Designing a minibinder against a DegV family protein

A surface built from β-strands and flanking helices poses a mixed chemical problem. Its backbone groups need hydrogen-bond partners, its nonpolar side chains lie close to charged ones, and any polar group that a binder covers must be compensated for the water it loses. The target here is such a surface on a DegV family protein from Garciella nitratireducens, and the sequence may represent just one domain.

Target sequence: MVGIEKTRGKKRAMDILINKVPSYAKNIYVHHILNEKEAEEVAKILKKKCPEANILVEEIGPVTGSHLGPYAIGIVYNW

The starting minibinder, of 81 residues: MSVEEAMRRMREQMAEAYRRARREGDFEEDDFLVFSPESPARLGEAMPMAANSEPTPEDIRRYMEEVGRRFRRAFGPDLNQ

Co-folded model of the target and the binder:
């Protein structure tokens, strides 16, 4: 099953993303398109929320993520 | 379930959810769909997708495959138990 939430505005979407990551997350991958500044801010928040997590921030190329639009940010995690 | 199988299931679920959302068609210009697949293999994903981006289900599958590959490279399959 896939949870789907519709929201207005990029900032609110980012808050929803952060809230999905449990505080006991083990590994967190934050990826972005040309948006390192905001991705690093998300990673700082996640590091505070998930102090034991290994966090990686990485830019994905525009070909791979072009359908997400400029400045997109995504989070993959496990626990 | 293995991490590889969990990622495959998440990819299929994301593509199906996207197709369903597009078929129902009530998006505004600055709306985002935030997907959060449930995974029995202790693996989660959260990704906003702009409603006007127009990706195909195949585009989503390809994207998720690349993200999964990068995650596994960075953290290894032994770290995802």
């Amino acid at each position: 099953m896939v949870g789907i939430e519709k929201t207005r505005g990029k900032k609110r979407a980012m808050d929803i993303l952060i809230n999905k990551v449990p505080s006991y997350a083990k590994n967190i991958y934050v990826h972005h398109i040309l948006n390192e500044k905001e991705a690093e801010e998300v990673a700082k928040i996640l590091k505070k929320k998930c102090p034991e997590a290994n966090i990686l921030v990485e830019e994905i190329g525009p070909v791979t993520g072009s359908h997400l639009g400029p400045y997109a940010i995504g989070i993959v995690y496990n626990w | 379930m293995s991490v590889e199988e969990a990622m495959r299931r998440m990819r299929e679920q994301m593509a199906e959810a996207y197709r369903r959302a597009r078929r129902e068609g009530d998006f505004e210009e600055d709306d985002f769909l935030v997907f959060s697949p449930e995974s029995p293999a202790r693996l989660g994903e959260a990704m906003p997708m702009a409603a006007n981006s127009e990706p195909t289900p195949e585009d989503i599958r390809r994207y998720m495959e690349e993200v999964g590959r990068r995650f596994r490279r960075a953290f290894g399959p032994d770290l995802n138990q």

Every structure and binding outcome below is a computer prediction, with no laboratory measurement behind it. Mutations are always in the binder, and each trial is compared with the current lead, the best design up to that point.

1. E45L gives a large gain in predicted affinity. On the binder's second strand, Glu45 only brushes target His31, Ile75, Val76 and Tyr77, while Leu45 sits lightly against target Leu17, Leu68, Ala72, Ile73 and Gly74. Neither packs tightly, so the likely benefit is removing a carboxylate from largely nonpolar surroundings, where shedding water is costly. The variant becomes the current lead.

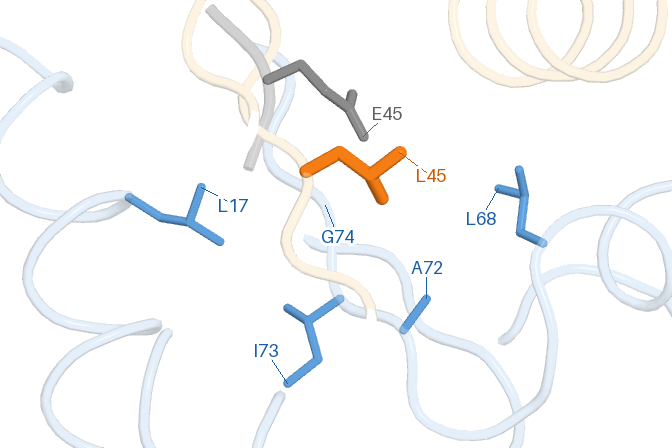
E45L near target Leu17, Leu68, Ala72, Ile73 and Gly74, with the old binder laid onto the new pose, the old side chain gray, the new one orange and target residues blue. Each close-up shows one of several predicted models, with close polar atoms joined by dashes; some don't hold up in repeat predictions, and the text doesn't count them.

2. It would seem that R42Q/L45K leaves predicted affinity far lower. In the current lead, the binder's loop residue Arg42 lies against target Tyr77 and Trp79 and pairs with the Tyr77 backbone. The variant cannot be placed reliably, so its contacts are unknown. Returning a charge to position 45 is a plausible cause, although the arginine is lost at the same time. Both mutations are dropped.

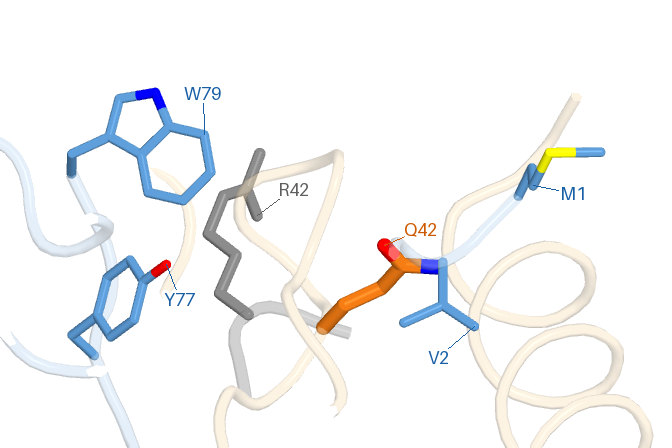
R42Q with target Met1, Val2, Tyr77 and Trp79.

3. For D26S/V34A/R42L, the prediction is greatly reduced binding. Binder Val34, on the first strand, pairs with the backbone of target Glu5 and rests on the helical residues Ala13, Ile16 and Leu17. Alanine would fill less of that space. Binder Asp26, loosely near target Lys6, and Arg42 also lose their charges. With no dependable pose for the variant, the causes cannot be separated, and the current lead stands.

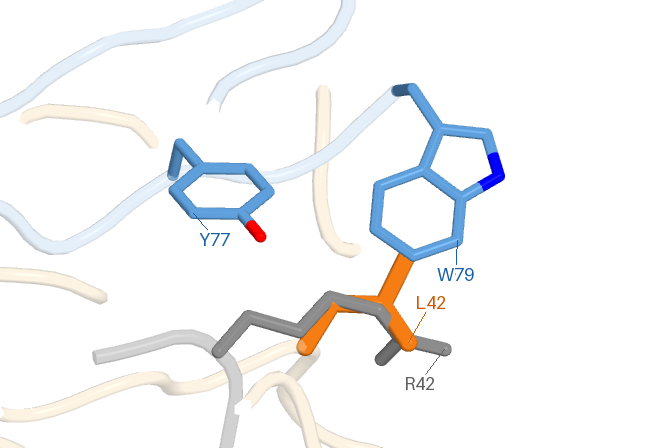
R42L with target Tyr77 and Trp79, the variant laid onto the earlier design's pose.

4. In the calculations, S36T/P48V strengthens binding greatly. Binder Pro48, on the second strand, touches target Tyr71. Val48 instead meets target Ala13, Met14 and Leu17 and forms a backbone hydrogen bond with Ile73, and the whole pose shifts. Valine suits a strand and has the amide hydrogen that proline lacks, which may explain the gain. In the binder loop, Thr36 keeps serine's backbone pairing with target Gly3 and its contact with Lys20, though it may contribute too. Both mutations enter the current lead.

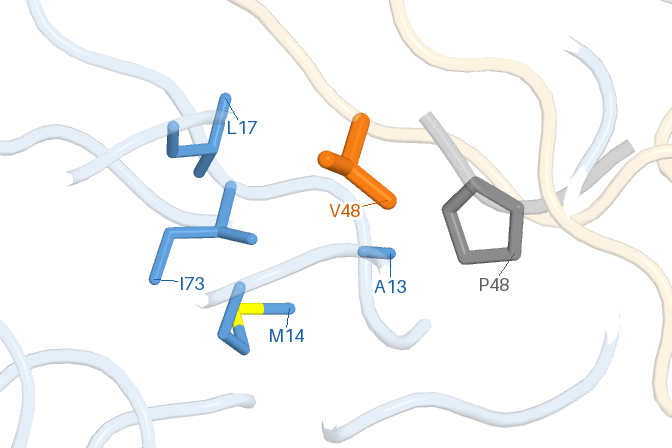
P48V with target Ala13, Met14, Leu17 and Ile73, the old binder laid onto the new pose.

5. The F27Y variant is expected to bind on par with the current lead. At this binder loop position, either ring lies against target Lys6. The added hydroxyl finds no evident partner, so the two side chains probably do the same job. Phe27 stays.

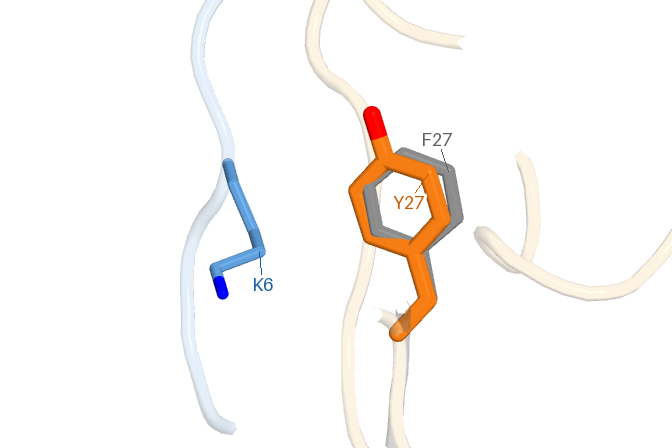
F27Y beside target Lys6.

6. A46D/V67E appears inconsequential for predicted binding. On the binder's second strand, Asp46 gives up alanine's contact with target Leu17 but gains a salt bridge to Lys20 and a hydrogen bond to Tyr77. On the binder's second helix, Glu67 hydrogen-bonds to target His31 but loses valine's packing against Tyr29. The new polar bonds may merely repay the cost of desolvation, or one mutation may offset the other. The variant is set aside.

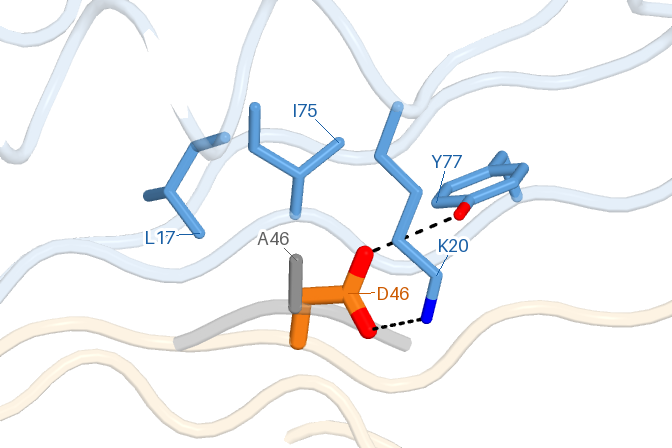
A46D with target Leu17, Lys20, Ile75 and Tyr77.

7. P37F brings a large loss in predicted affinity. Binder Pro37, in the loop after the first strand, only grazes target Gly3 and Lys20, whereas Phe37 reaches target Val2. The contacts do not explain so large a loss. Proline may hold the loop in a useful shape, and it is retained.

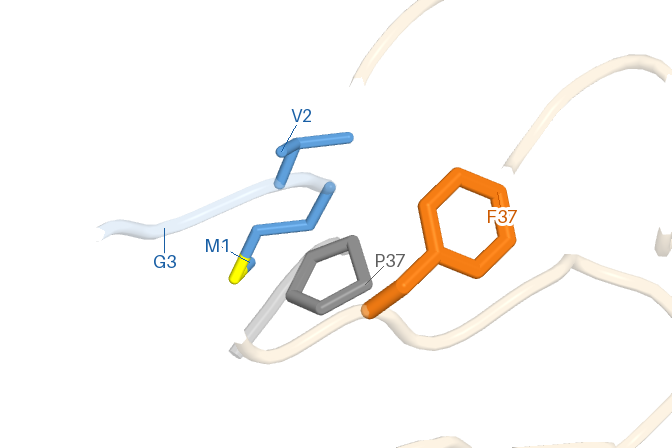
P37F with target Met1, Val2 and Gly3.

8. It would seem that E29D/A46D/A74E leaves modelled affinity higher. Binder Asp46 again hydrogen-bonds to target Tyr77, while keeping its contact with Lys20 and backbone pairing with Ile75. On the second helix, binder Glu74 reaches target Leu56, which alanine scarcely meets. Binder loop position 29 has no persistent contact in either form. Since A46D also occurs in the neutral trial 6, it cannot take the credit alone. All three mutations pass into the current lead.

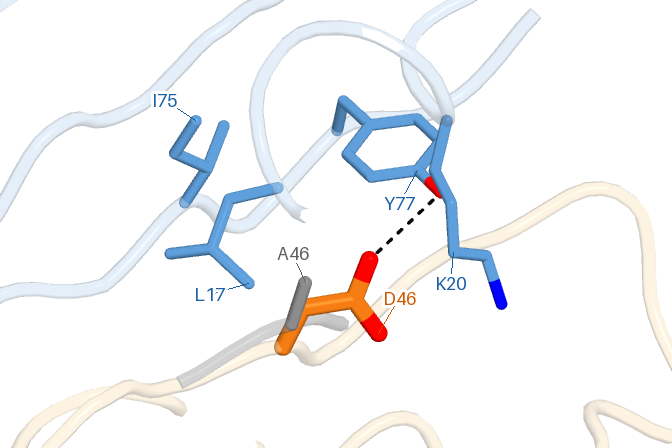
A46D among target Leu17, Lys20, Ile75 and Tyr77.

9. For L33R, the predicted call is sharply reduced binding. Binder Leu33, on the first strand, lies against target Ile4 and Lys6. Arg33 makes only glancing contact with target Glu5 and Lys6, and binder Asp31 loses its salt bridge to that lysine. The mutation probably both removes nonpolar packing and puts a positive charge beside another. Leu33 is kept.

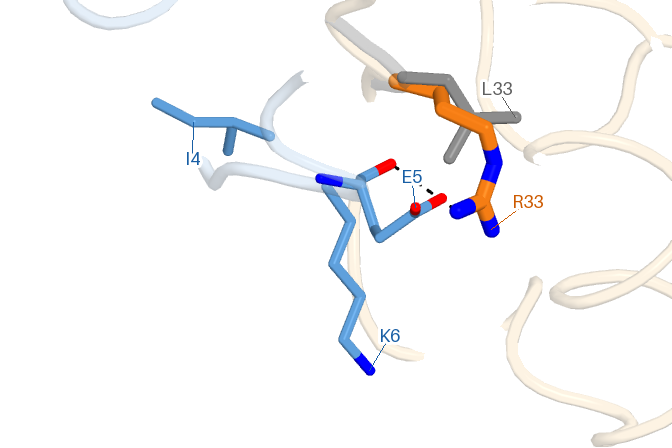
L33R with target Ile4, Glu5 and Lys6.

10. L43I/F71M is computed to weaken binding greatly. Binder Phe71, on the second helix, spreads across target Asn27, Tyr29, Val76 and Tyr77, and of these Met71 retains only Val76. On the second strand, binder position 43 moves from target Asn78 to Val76. A flexible thioether is probably a poor substitute for a flat ring on this sheet, though the branched isoleucine may share the blame. Neither is carried forward.

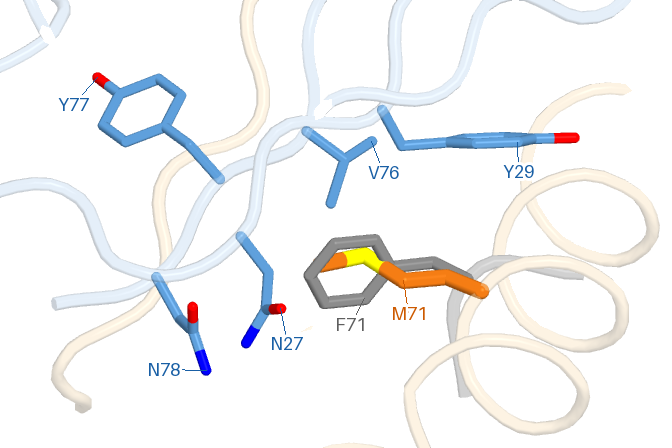
F71M with target Asn27, Tyr29, Val76, Tyr77 and Asn78.

11. The D46S/V67I/R73E variant is expected to bind more weakly than the current lead. Binder Ser46 exchanges the hydrogen bond to target Tyr77 for one to the Leu17 backbone. On the second helix, binder Ile67 keeps valine's contacts and adds target Val76, while Glu73 loses arginine's faint contact with target Glu58. Removing an acid near target Lys20 and adding one near Glu58 could each worsen the charge match. The current lead is unchanged.

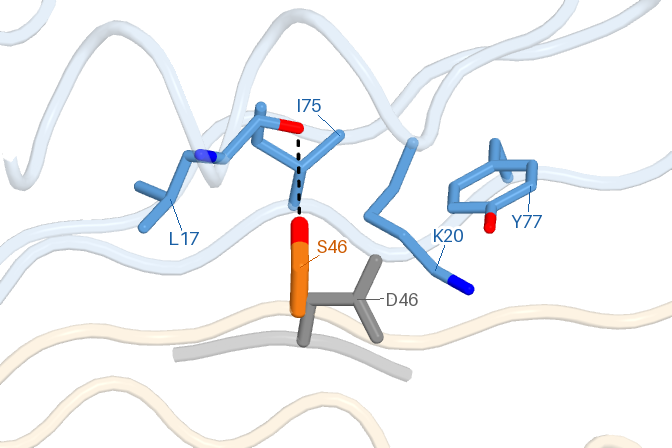
D46S with target Leu17, Lys20, Ile75 and Tyr77.

12. E38A appears detrimental to predicted binding. Neither glutamate nor alanine at this binder loop position holds a lasting target contact, so local contacts offer no explanation. Farther away, binder Tyr63 loses touch with target Gly65 and binder Met64 with target His31, which may reflect an indirect effect. Glu38 remains.

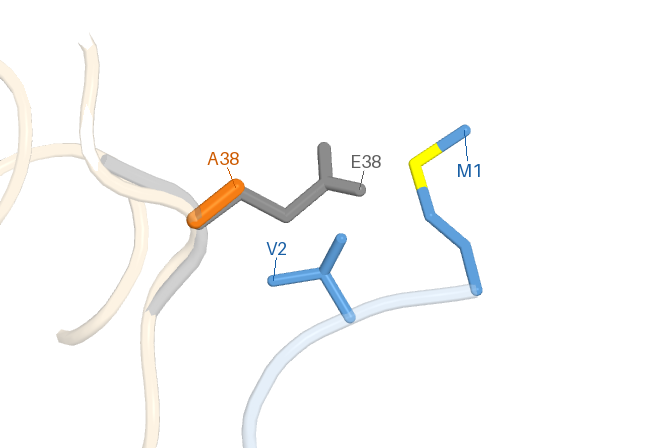
E38A with target Met1 and Val2.

13. E38R/M47I/E74P produces a large drop in predicted affinity. Binder Met47 extends from the second strand to target His31, Leu68 and Gly74, whereas the shorter Ile47 only skims the surface. Binder Pro74 still touches target Leu56 but may strain its own helix, and binder Arg38 reverses a charge while reaching target Val2. Any of these could contribute, and all are discarded.

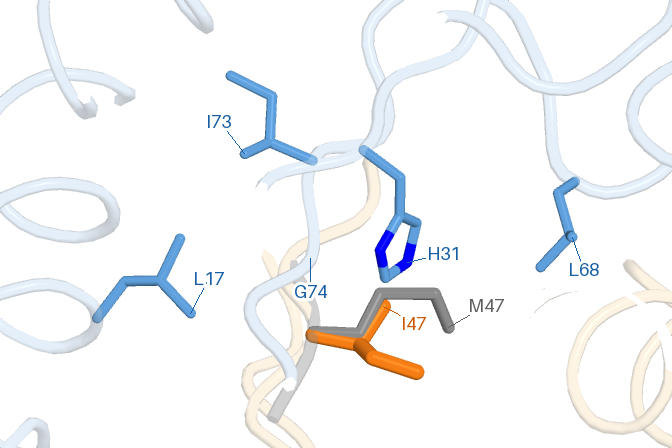
M47I with target Leu17, His31, Leu68, Ile73 and Gly74.

14. It would seem that F75W leaves computed affinity about where it is. Late in the binder's second helix, Phe75 contacts target Asn27. Trp75 hydrogen-bonds to that residue and also covers target Ile28, Tyr29, Asn54 and Leu56. The contacts do not show why the wider footprint brings no clear benefit. The current lead keeps Phe75.

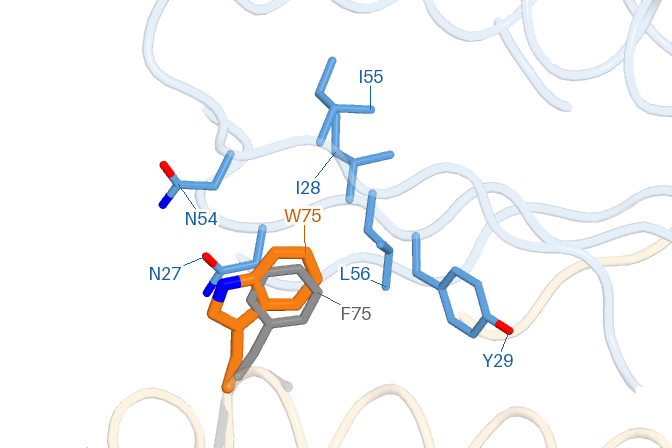
F75W with target Asn27, Ile28, Tyr29, Asn54, Ile55 and Leu56.

15. For F32L, the prediction is reduced binding. On the binder's first strand, both residues pair with the backbone of target Thr7 and touch Lys10. Leucine, however, leans on target Thr7 in place of Gly9, and binder Asp30 loses its backbone hydrogen bond to that glycine. A flat ring probably fits better over a residue with no side chain, steadying the adjoining loop. Phe32 stays.

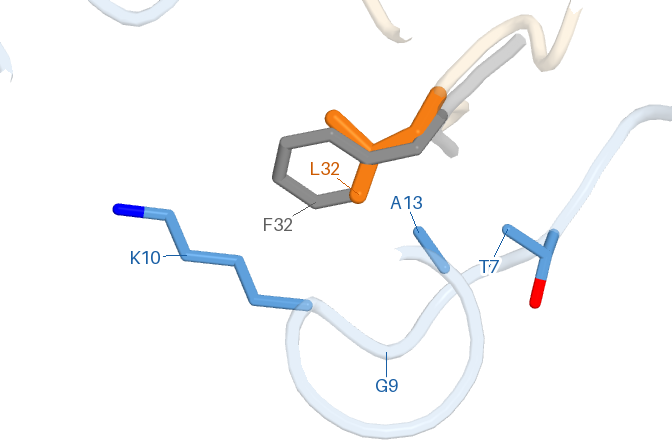
F32L with target Thr7, Gly9, Lys10 and Ala13.

16. In the calculations, E28R/E54D/L79R weakens binding. The binder's loop residue Glu28 is only loosely associated with target Arg8, but Arg28 presses a like charge against it. On the second helix, binder Arg79 loses leucine's contact with target Asn78. Binder Asp54, in a loop, gains just a faint touch on target His67. Repulsion and lost packing are both reasonable explanations, and the variant is dropped.

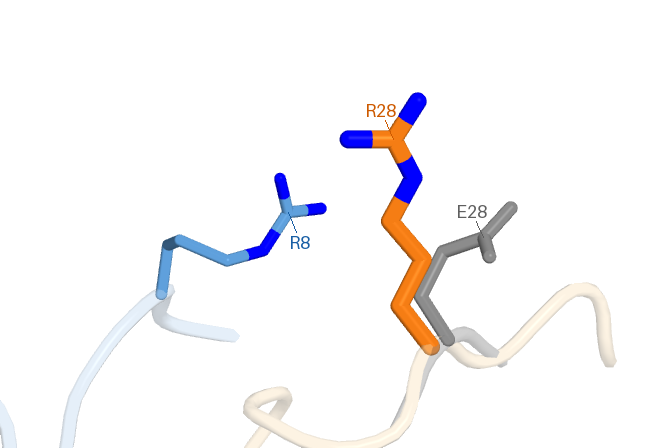
E28R beside target Arg8.

17. The V34I/V67T variant is expected to bind far more weakly than the current lead. Binder Ile34 keeps valine's contacts and adds target Thr7, although its extra bulk may crowd the site. Binder Thr67 keeps target His31 and gains Val76 but loses Tyr29 and Ile60. Polarity alone is a doubtful explanation, since the variant with glutamate at 67 holds level in trial 6. The cause remains unresolved, and both valines stay.

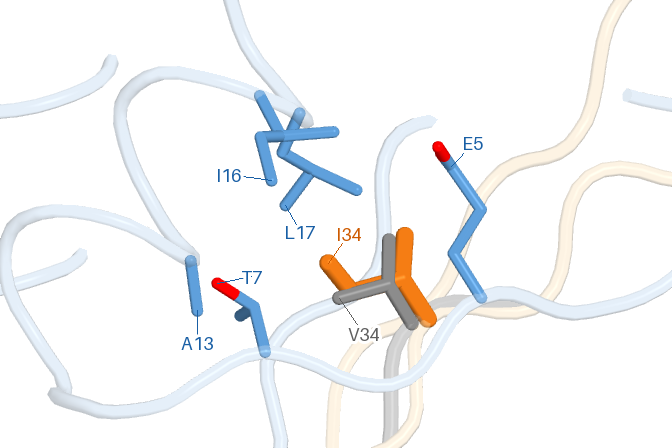
V34I with target Glu5, Thr7, Ala13, Ile16 and Leu17.

18. F32D/R70H/Q81R appears highly detrimental to predicted binding. Binder Asp32 keeps its backbone pairing but loses the ring's contacts with target Gly9 and Lys10. On the second helix, binder His70 hydrogen-bonds to target Tyr29 but gives up arginine's salt bridge to Glu58 and its packing against Ile60. The binder's terminal position 81 has little or no contact in either form. The losses at 32 and 70 are the likelier causes, and the variant is not kept.

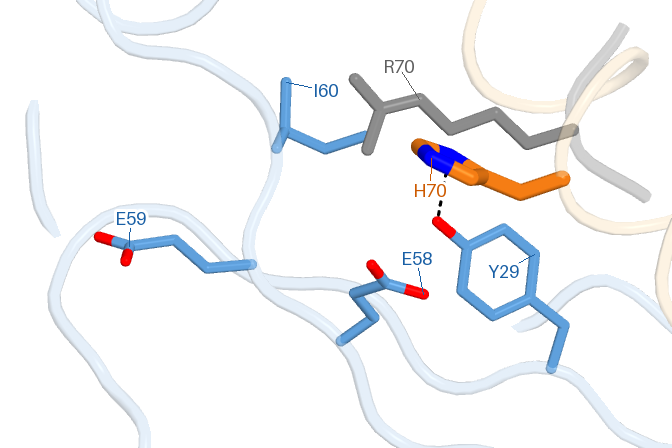
R70H with target Tyr29, Glu58, Glu59 and Ile60.

The best design overall comes from trial 8. It carries E29D/S36T/E45L/A46D/P48V/A74E and is predicted to bind far better than the starting design, with a confidently modelled interface.

Final sequence: MSVEEAMRRMREQMAEAYRRARREGDFEDDDFLVFTPESPARLGLDMVMAANSEPTPEDIRRYMEEVGRRFRREFGPDLNQ

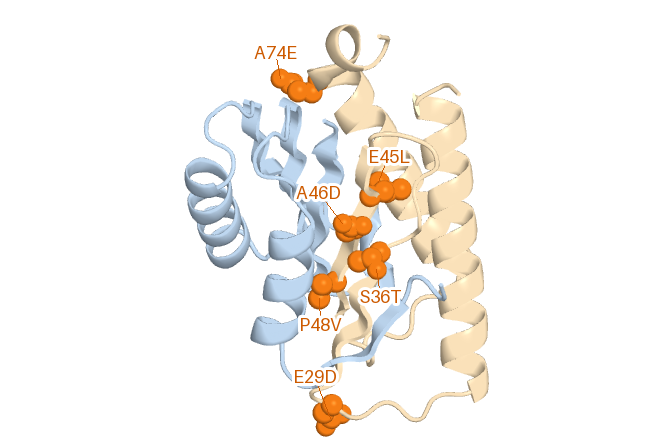
The whole final complex, with the target pale blue, the binder pale orange and side chains that differ from the start as orange spheres.

The predictions favor a binder that pairs its backbone with the target along two stretches. Around the first strand, binder positions 30 to 36 run beside target Gly3 to Gly9. The favored side chains are an aromatic ring at 32 and a nonpolar group such as leucine at 33. Valine at 34 is also supported, though only by combined mutations, and binder Asp31 complements target Lys6 and Arg8.

Along the second strand, which pairs with target Ile73 to Tyr77, the favored design has leucine at 45, a long nonpolar methionine at 47 and a strand-forming valine at 48. Aspartate fits at 46, beside target Lys20 and Tyr77. Of these choices, only Leu45 is tested alone. The binder's second helix covers the target's sheet with Tyr63, Val67 and the aromatic Phe71, and supplies Arg70 to meet target Glu58. Binder positions 27 and 75 tolerate a larger ring without clear gain.

The predictions argue against a charge at binder position 45, positive groups facing target Lys6 or Arg8, and probably proline within the second strand or helix. They also favor keeping binder Pro37 and Glu38, which matter to modelled binding despite having little direct contact with the target.